A binder for this site had to cover greasy patches on a set of strands and loops while accommodating the charged and polar side chains scattered among them. Burying hydrocarbon is generally rewarding, but burying a polar group without a partner is costly. The target was a DUF91 domain-containing protein from Bacteroidales, or possibly one domain of it.

Target sequence: MAIFKQACTREVTDKIVVVKEKKCKCIFSNPNQHLLTKVKVDGCQMTEGIKCDYLILDHCRNEYFVELKGKDLPHAVEQLEASIQQLSAKNSTVKKQAIIVSSRYPSSDTSAQRAKALFKKKYGIELISKNIQAEIIIK

Starting binder: NNDDDEEFEEFRRFMERMDERLNRRIEELERRYGPGSEEYERQLEELFEIFYEIMERYLEDFLEEMRRRNQ

In silico complex, binder last:
């Protein structure tokens, strides 16, 4: 498992946990108030190279990689790929998701669909693409 | 607690409805102006701003209500 810097990491049990940048947000709905770990990746856990904005771990250690603002889909995918390669646990028993929230293109865009298929094939990870905000349900 | 469960379901449904409405509005803009045109991009930016504000206000109201119930 990757070791996260304490200064970049917050454990929270809030019913709603939000990560946001520039009018894009990802909302983690946590009605059972499970322990979630929020890692600030960009500018904290990772300070060099291309990277996504946040990593969220749920109480089962499932991984949720989040890129916000995604005006450029290929760049957002690169940010997620680099972050997954650096930070994702190497065992395959946990579930992993990648989330892009953008302000420029429809989530059903052909390029987004192609990226989704490639991401699943290459990493076995579901890629979610949304406009303005995404909601992830923690069970 | 049953009240919390009902509110979370209402929150989820609201966000789902807003997502669907946003997607429909984007499709309308694509039909009207054509993707990639200058007018399409201007209209899309305005649309995203409007939806962001609506959703943010709803989220803030929801969080405040949750805080009140937990007191």

All structures and binding effects described here were computational estimates, and only experiments could confirm them.

The binder, a 71-residue miniprotein, met the target with two helices. Its first helix ran from the target's Ile16 and Pro31, past Glu135 and Gln133, to Pro106. Its second lay against the target's Ile132, Lys23, Lys25 and Ile27. In each round, a script made one or two swaps in the parent sequence, meaning the best design up to that point, and the variant was compared with that parent.

Round 1 tested p.Phe11Tyr in the first helix, where the binder's phenylalanine had rested against the target's Ile27 and Glu135. The result was a large predicted gain. Tyr11 stayed against Glu135, left Ile27 and formed a hydrogen bond with the target's Gln133. Tyrosine offers a ring with a polar tip, which probably suited this partly polar surface. The variant became the parent sequence.

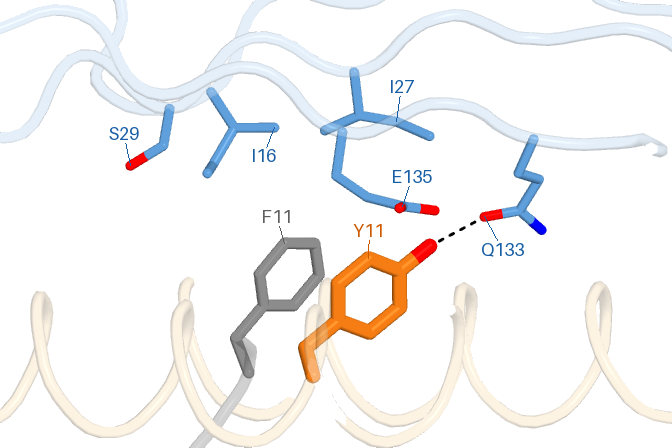
The binder's p.Phe11Tyr swap near target Ile27, Gln133 and Glu135, with the old side chain gray, the new one orange and target residues blue. Each close-up shows one of several predicted models, with close polar atoms joined by dashes; some don't hold up in repeat predictions, and the text doesn't count them.

Round 2 combined p.Glu49Trp/p.Tyr52Leu in the second helix. Glu49 had formed a salt bridge with the target's Lys23, and Tyr52 had touched that lysine and the target's Ile132. The calculation strongly disfavored the pair. Trp49 lay against Lys23 with no charge to offer, while Leu52 kept the tyrosine's partners. The binder's Asp19 and Asn23 also lost hydrogen bonds to target Asn131. Losing the charge pair may have mattered, but neither swap was tested alone.

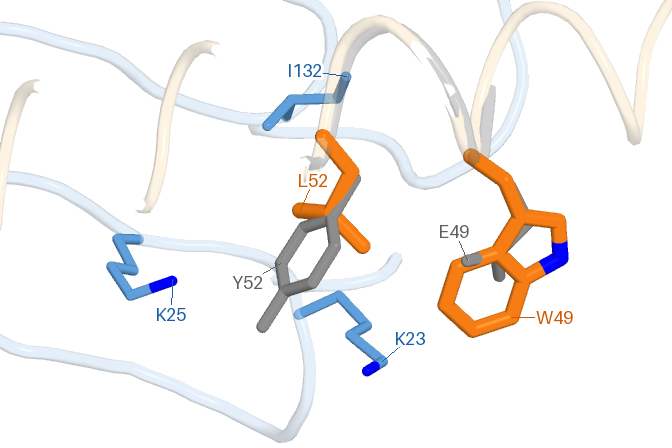
The p.Glu49Trp/p.Tyr52Leu swaps beside target Lys23, Lys25 and Ile132.

In round 3, p.Asn23Asp altered a first-helix residue that had hydrogen-bonded to the target's Asn131. By the model, this variant was far less likely to bind. Asp23 bonded to the target's Ser107 instead, and the binder's Asp19 also lost a hydrogen bond to Asn131. Asparagine can both donate and accept hydrogen bonds, whereas charged aspartate only accepts, so the swap plausibly upset this small polar network.

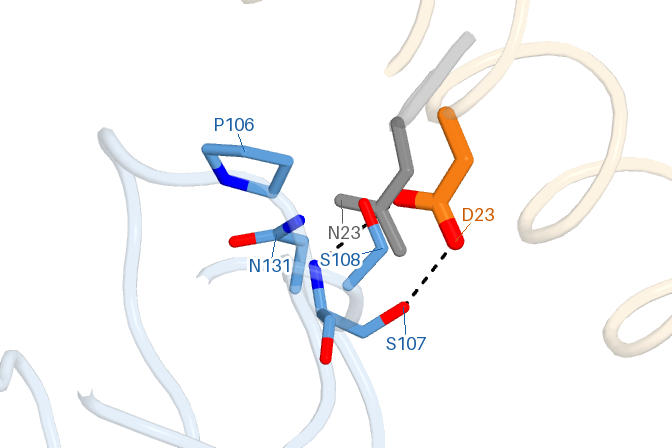
The p.Asn23Asp swap with target Pro106, Ser107, Ser108 and Asn131.

Round 4 introduced p.Met55Trp in the second helix. The methionine had nestled against the target's Ile132 and Gln133, with a backbone hydrogen bond to the latter. Predicted binding was essentially unchanged. Trp55 still touched Ile132 and bonded to the backbone of target Asn131, but gave up Gln133. The new bond may have offset what was lost, and the parent sequence was retained.

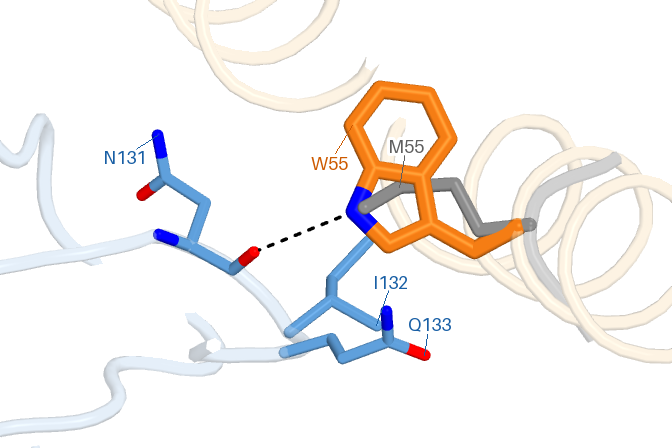
The p.Met55Trp swap beside target Asn131, Ile132 and Gln133.

Round 5 shortened a second-helix acid with p.Glu56Asp, at a position that had formed a salt bridge with the target's Lys25. A predicted loss followed. Asp56 kept the bridge, although the binder's Asp19 lost a hydrogen bond to target Asn131. Reaching the same lysine with one less methylene may have pulled the binder into a poorer position.

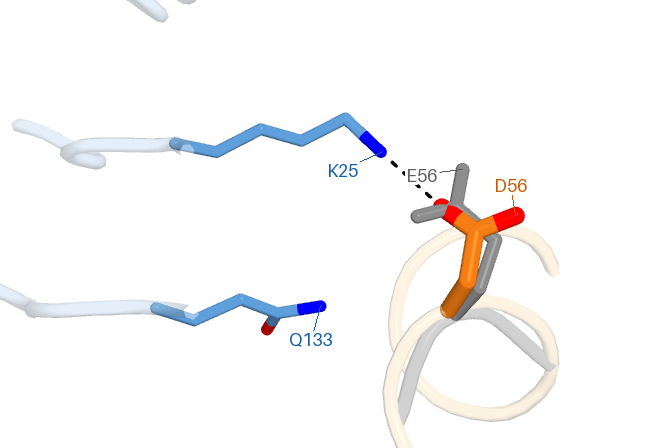
The p.Glu56Asp swap near target Lys25 and Gln133.

Round 6 brought p.Asp5Arg/p.Tyr11Phe to the first helix. Asp5 had touched the target's Pro31, while Tyr11 had bonded to target Gln133 and leaned on Glu135. The predicted loss was large. Arg5 found no lasting partner, and Phe11 returned to Ile27 and Glu135 without the hydrogen bond. Given round 1, removing the hydroxyl probably explained much of this, though the arginine's share remained unknown.

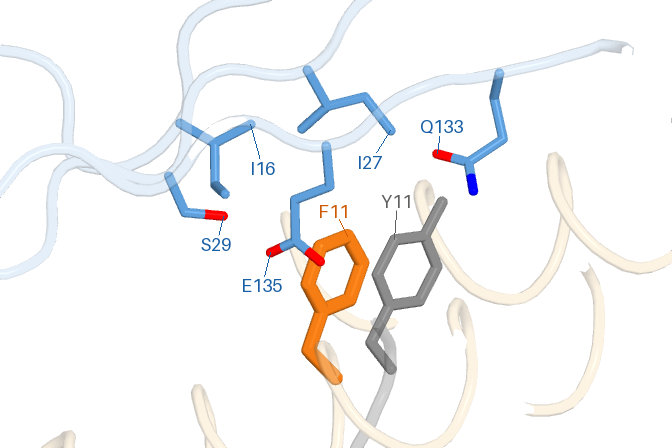
The p.Tyr11Phe swap with target Ile27, Gln133 and Glu135.

In round 7, the swap was p.Arg12Gln, at a first-helix residue that had lain against the target's Glu135. The calculation disfavored it. Gln12 hydrogen-bonded to the backbone of Glu135 and touched target Ile137, while the binder's Asp19 lost a bond to target Asn131. Glutamine may have complemented the acidic side chain less well than arginine, although the contacts gave no clear explanation.

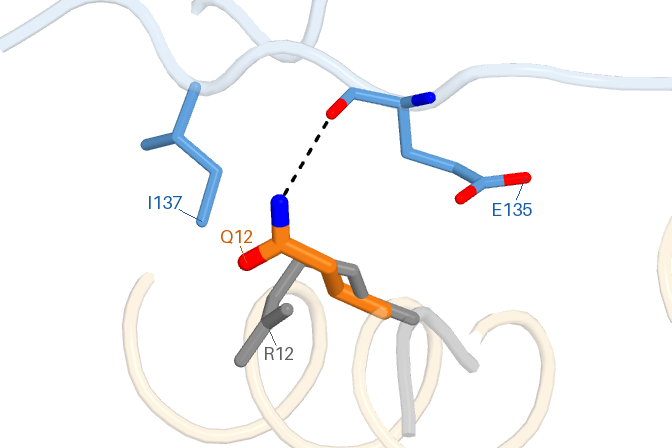
The p.Arg12Gln swap beside target Glu135 and Ile137.

Round 8 examined p.Phe8His. This first-helix phenylalanine had spread across the target's Ile16, Ser29, Glu135 and Ile137. The model rated the variant less likely to bind. His8 made hydrogen bonds to Ser29 and Glu135 but touched neither isoleucine. Those bonds apparently did not repay the loss of a larger, nonpolar ring, since polar groups must shed water before they can pair.

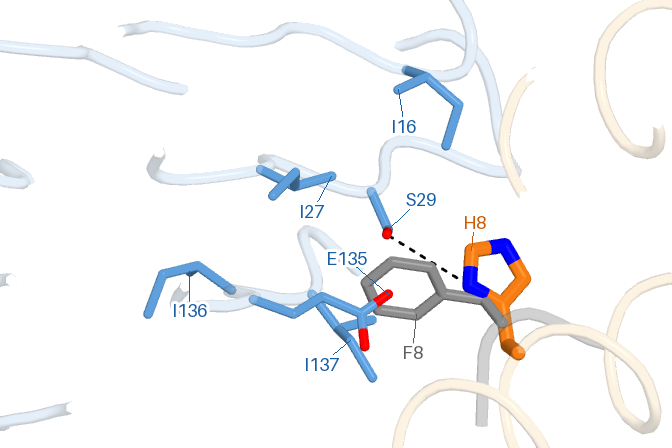
The p.Phe8His swap among target Ile16, Ser29, Glu135 and Ile137.

Round 9 made p.Tyr58Arg in the second helix, where the tyrosine had no persistent contact with the target. This swap was favored by the calculation. Arg58 had no such contact either, but the binder's Glu56 gained a hydrogen bond to target Gln133, and its Leu59 settled against the same residue. The benefit was presumably indirect, and the contacts did not reveal how it arose. The parent sequence now carried Tyr11 and Arg58.

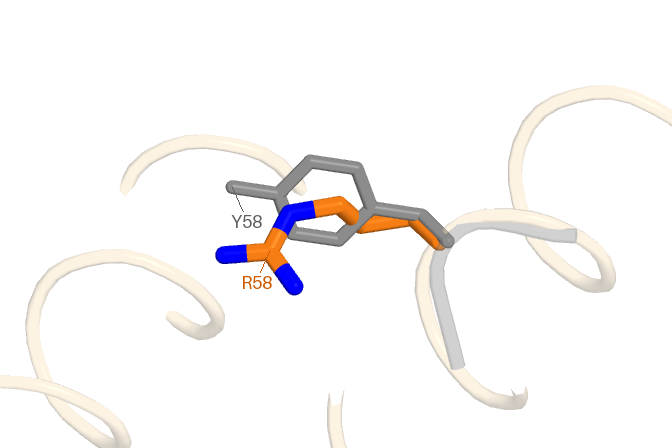
The p.Tyr58Arg swap, with no target residue near enough to be drawn.

Round 10 applied p.Asn23Asp to this new parent, in which the asparagine had bonded to the target's Ser107 and Asn131. The outcome was a large predicted loss. Asp23 held on to Ser107 and touched target Pro106, but its link to Asn131 vanished, as did a hydrogen bond from the binder's Asp19. The same pattern in two backgrounds strengthened the inference that a neutral amide suited this spot better than an acid.

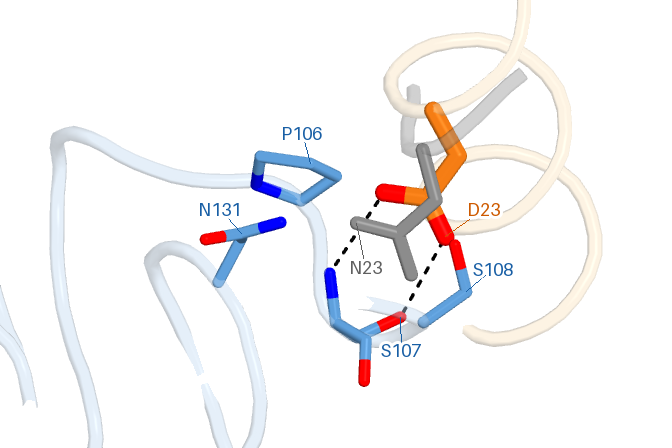
The p.Asn23Asp swap near target Pro106, Ser107 and Asn131.

Round 11 tried p.Met55Phe, replacing the methionine that sat on the target's Ile132 and Gln133 and made a backbone hydrogen bond to Gln133. The variant was strongly disfavored by the calculation. Phe55 touched both residues but lacked that bond, and the binder's Tyr11 lost its hold on target Gln133 and Glu135. Size alone was an unlikely cause, since tryptophan had been tolerated. Phenylalanine perhaps failed to adapt as methionine could, while lacking tryptophan's hydrogen-bond donor.

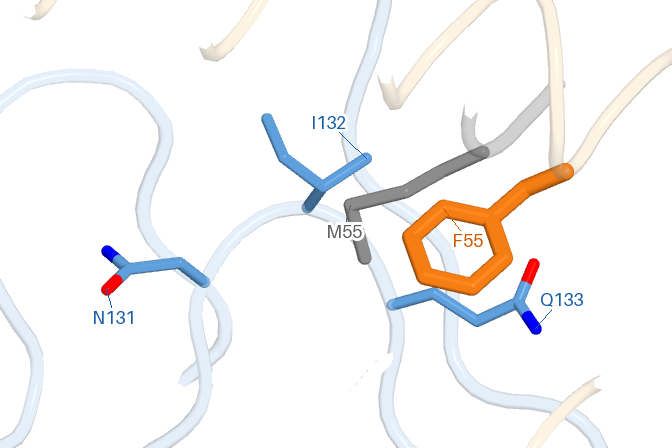
The p.Met55Phe swap against target Asn131, Ile132 and Gln133.

In round 12, p.Tyr11Ile replaced the ring that had bonded to the target's Gln133 and rested on Glu135. Binding became much less likely, by the model. Ile11 made no sustained contact with the target, and the binder's Glu56 also lost its bond to Gln133. A short, branched side chain seemed to have neither the reach nor the polarity for this position.

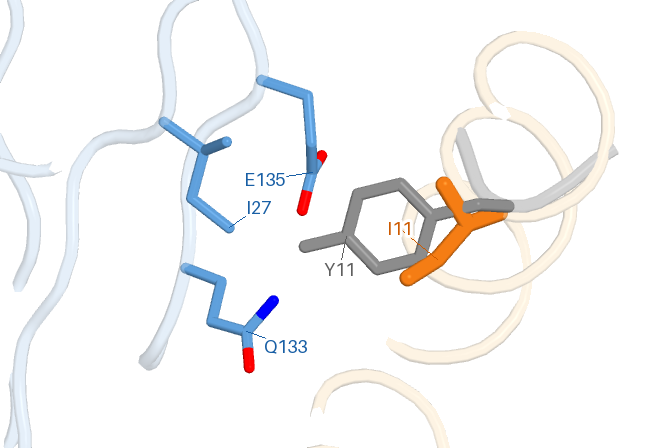
The p.Tyr11Ile swap near target Ile27, Gln133 and Glu135.

Round 13 paired p.Glu49Asp/p.Met55Phe. Glu49 had formed a salt bridge with the target's Lys23, and Met55 had engaged target Ile132 and Gln133. Together they gave a predicted loss. Asp49 preserved the bridge, while Phe55 again lacked the backbone hydrogen bond and the binder's Tyr11 again left Gln133 and Glu135. The resemblance to round 11 pointed to the phenylalanine. The loss was milder here, but the contacts did not show why.

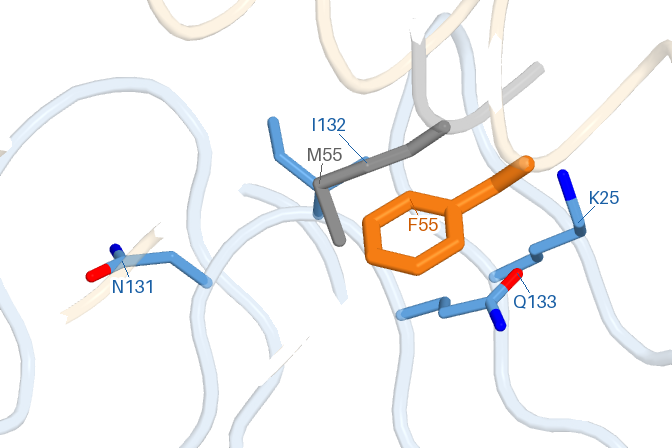
The p.Met55Phe swap with target Lys25, Asn131, Ile132 and Gln133.

Round 14 changed both helices through p.Arg12Lys/p.Phe62Met. Arg12 had touched the target's Glu135, and Phe62 its Ile16. The calculation showed no appreciable preference. Lys12 lay against Glu135 and Ile137 and bonded to the Glu135 backbone, whereas Met62 only grazed Ile16. Both swaps may have been tolerated, or a benefit from one may have masked a cost from the other. The parent sequence stayed in place.

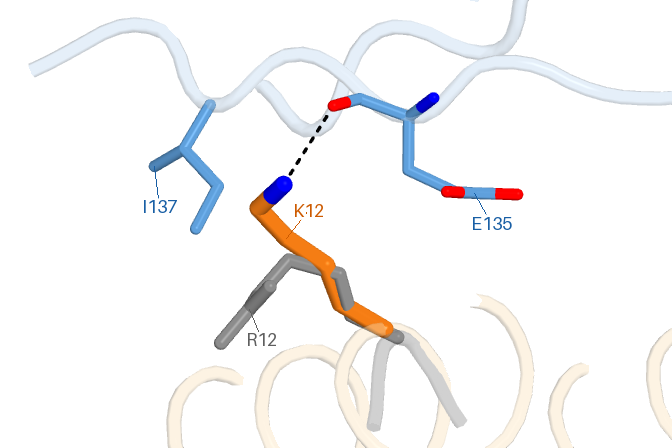
The p.Arg12Lys swap beside target Glu135 and Ile137.

Round 15 tested p.Phe8Leu, where the ring in the current parent had covered the target's Ser29 and Glu135. This variant was less likely to bind, according to the model. Leu8 touched Ser29 and Ile137 but left Glu135, and the binder's Glu56 lost its bond to target Gln133. Taken with the histidine result, this suggested that the site preferred a side chain both broad and nonpolar.

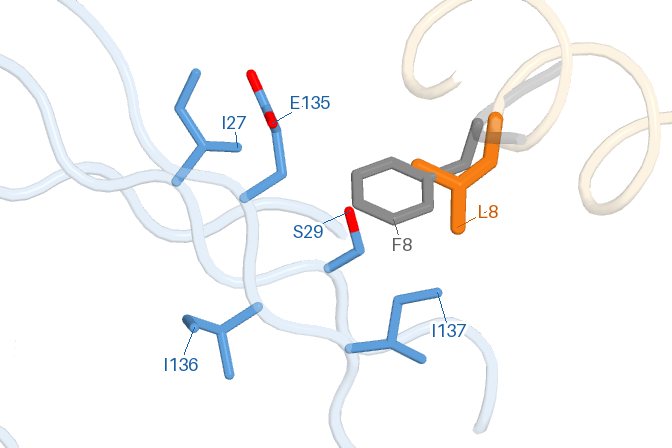
The p.Phe8Leu swap among target Ile27, Ser29, Glu135 and Ile137.

Round 16 introduced p.Phe48Leu/p.Glu56Gln in the second helix. Phe48 had fitted among the target's Ser103, Arg104, Asn131 and Ile132, while Glu56 had paired with target Lys25 and bonded to Gln133. A large predicted loss resulted. Leu48 reached only Ser103, and Gln56 kept just a hydrogen bond to Lys25. The binder's Met55 also lost Gln133. Poorer filling and the missing charge were both plausible causes, and this round could not separate them.

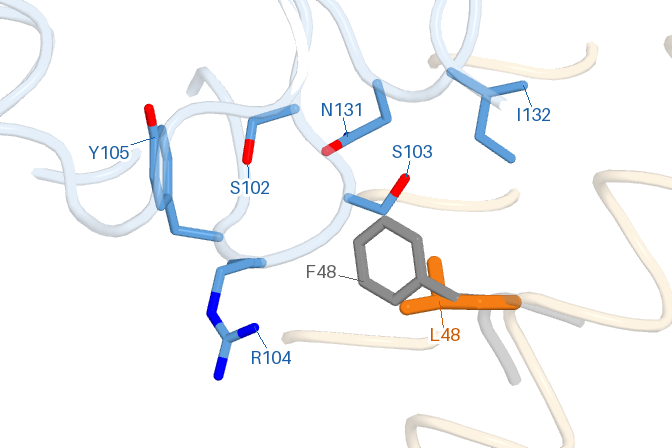
The p.Phe48Leu swap near target Ser103, Arg104, Asn131 and Ile132.

Round 17 combined p.Arg12His/p.Tyr52Leu. Arg12 had lain against the target's Glu135, and Tyr52 against its Lys23 and Ile132. The pair produced a predicted gain and was carried forward. His12 hydrogen-bonded to Glu135 and touched target Ile137, Leu52 kept the tyrosine's partners, and the binder's Phe8 gained contact with target Lys15, Ile16 and Pro31. These improvements apparently outweighed the loss of hydrogen bonds from Tyr11 to target Gln133 and from Asp19 to target Asn131, though neither swap could claim the credit alone. Leucine's presence here also suggested that Trp49 had been the greater burden in round 2.

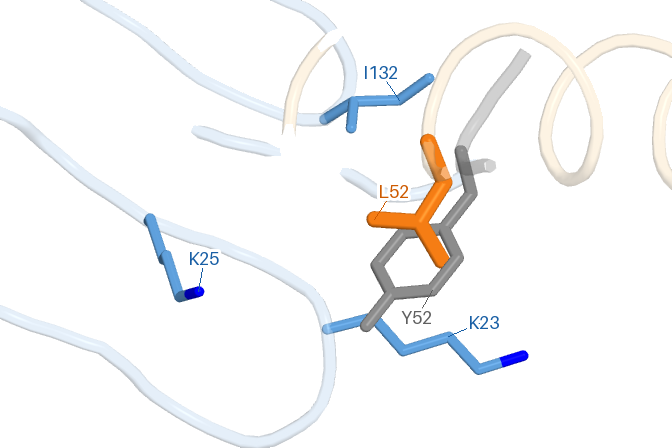
The p.Tyr52Leu swap beside target Lys23, Lys25 and Ile132.

That variant was the best overall, carrying p.Phe11Tyr/p.Arg12His/p.Tyr52Leu/p.Tyr58Arg. It showed a large predicted gain over the start, and its interface was modelled with confidence.

Final binder: NNDDDEEFEEYHRFMERMDERLNRRIEELERRYGPGSEEYERQLEELFEIFLEIMERRLEDFLEEMRRRNQ

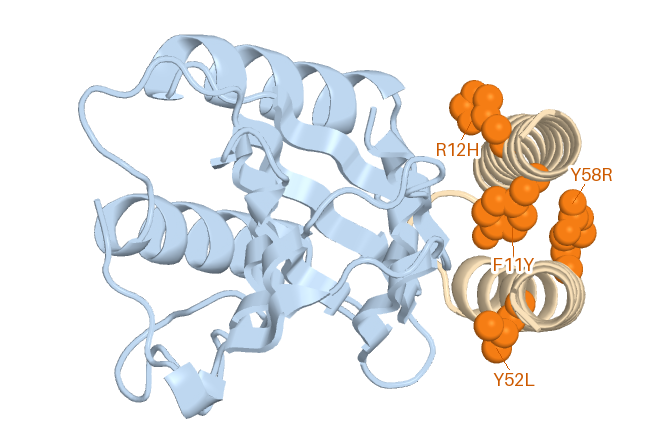
The final complex, with the target pale blue, the binder pale orange and side chains that differ from the start shown as orange spheres.

For this target, the predictions favored nonpolar side chains on the exposed isoleucines, with polar partners close by. On the first helix, they favored phenylalanine at binder position 8, over target Ile16, Ser29 and Pro31, and tyrosine at 11, beside Glu135. The tyrosine's bond to Gln133 was absent from the final model, so that bond may not have been its whole advantage. Histidine at 12, facing Glu135, was favored in combination with leucine at 52, and asparagine was preferred to aspartate at 23.

On the second helix, the best model placed binder Phe48, Leu52 and Met55 around target Ile132, Leu59 on Ile27, and Phe62, Leu63 and Met66 on Ile16, though most of these were never varied alone. Acids met the target's lysines, with binder Asp4 at Lys15, Asp19 at Lys130 and the long-reaching Glu56 at Lys25. Arginine at 58 was favored without touching the target.

The calculations argued against smaller side chains at binder positions 8 and 11, glutamine at 12, aspartate at 23 or 56, and phenylalanine at 55. With less certainty, because they came from paired swaps, they also discouraged tryptophan at 49 and shrinking Phe48 while neutralizing Glu56.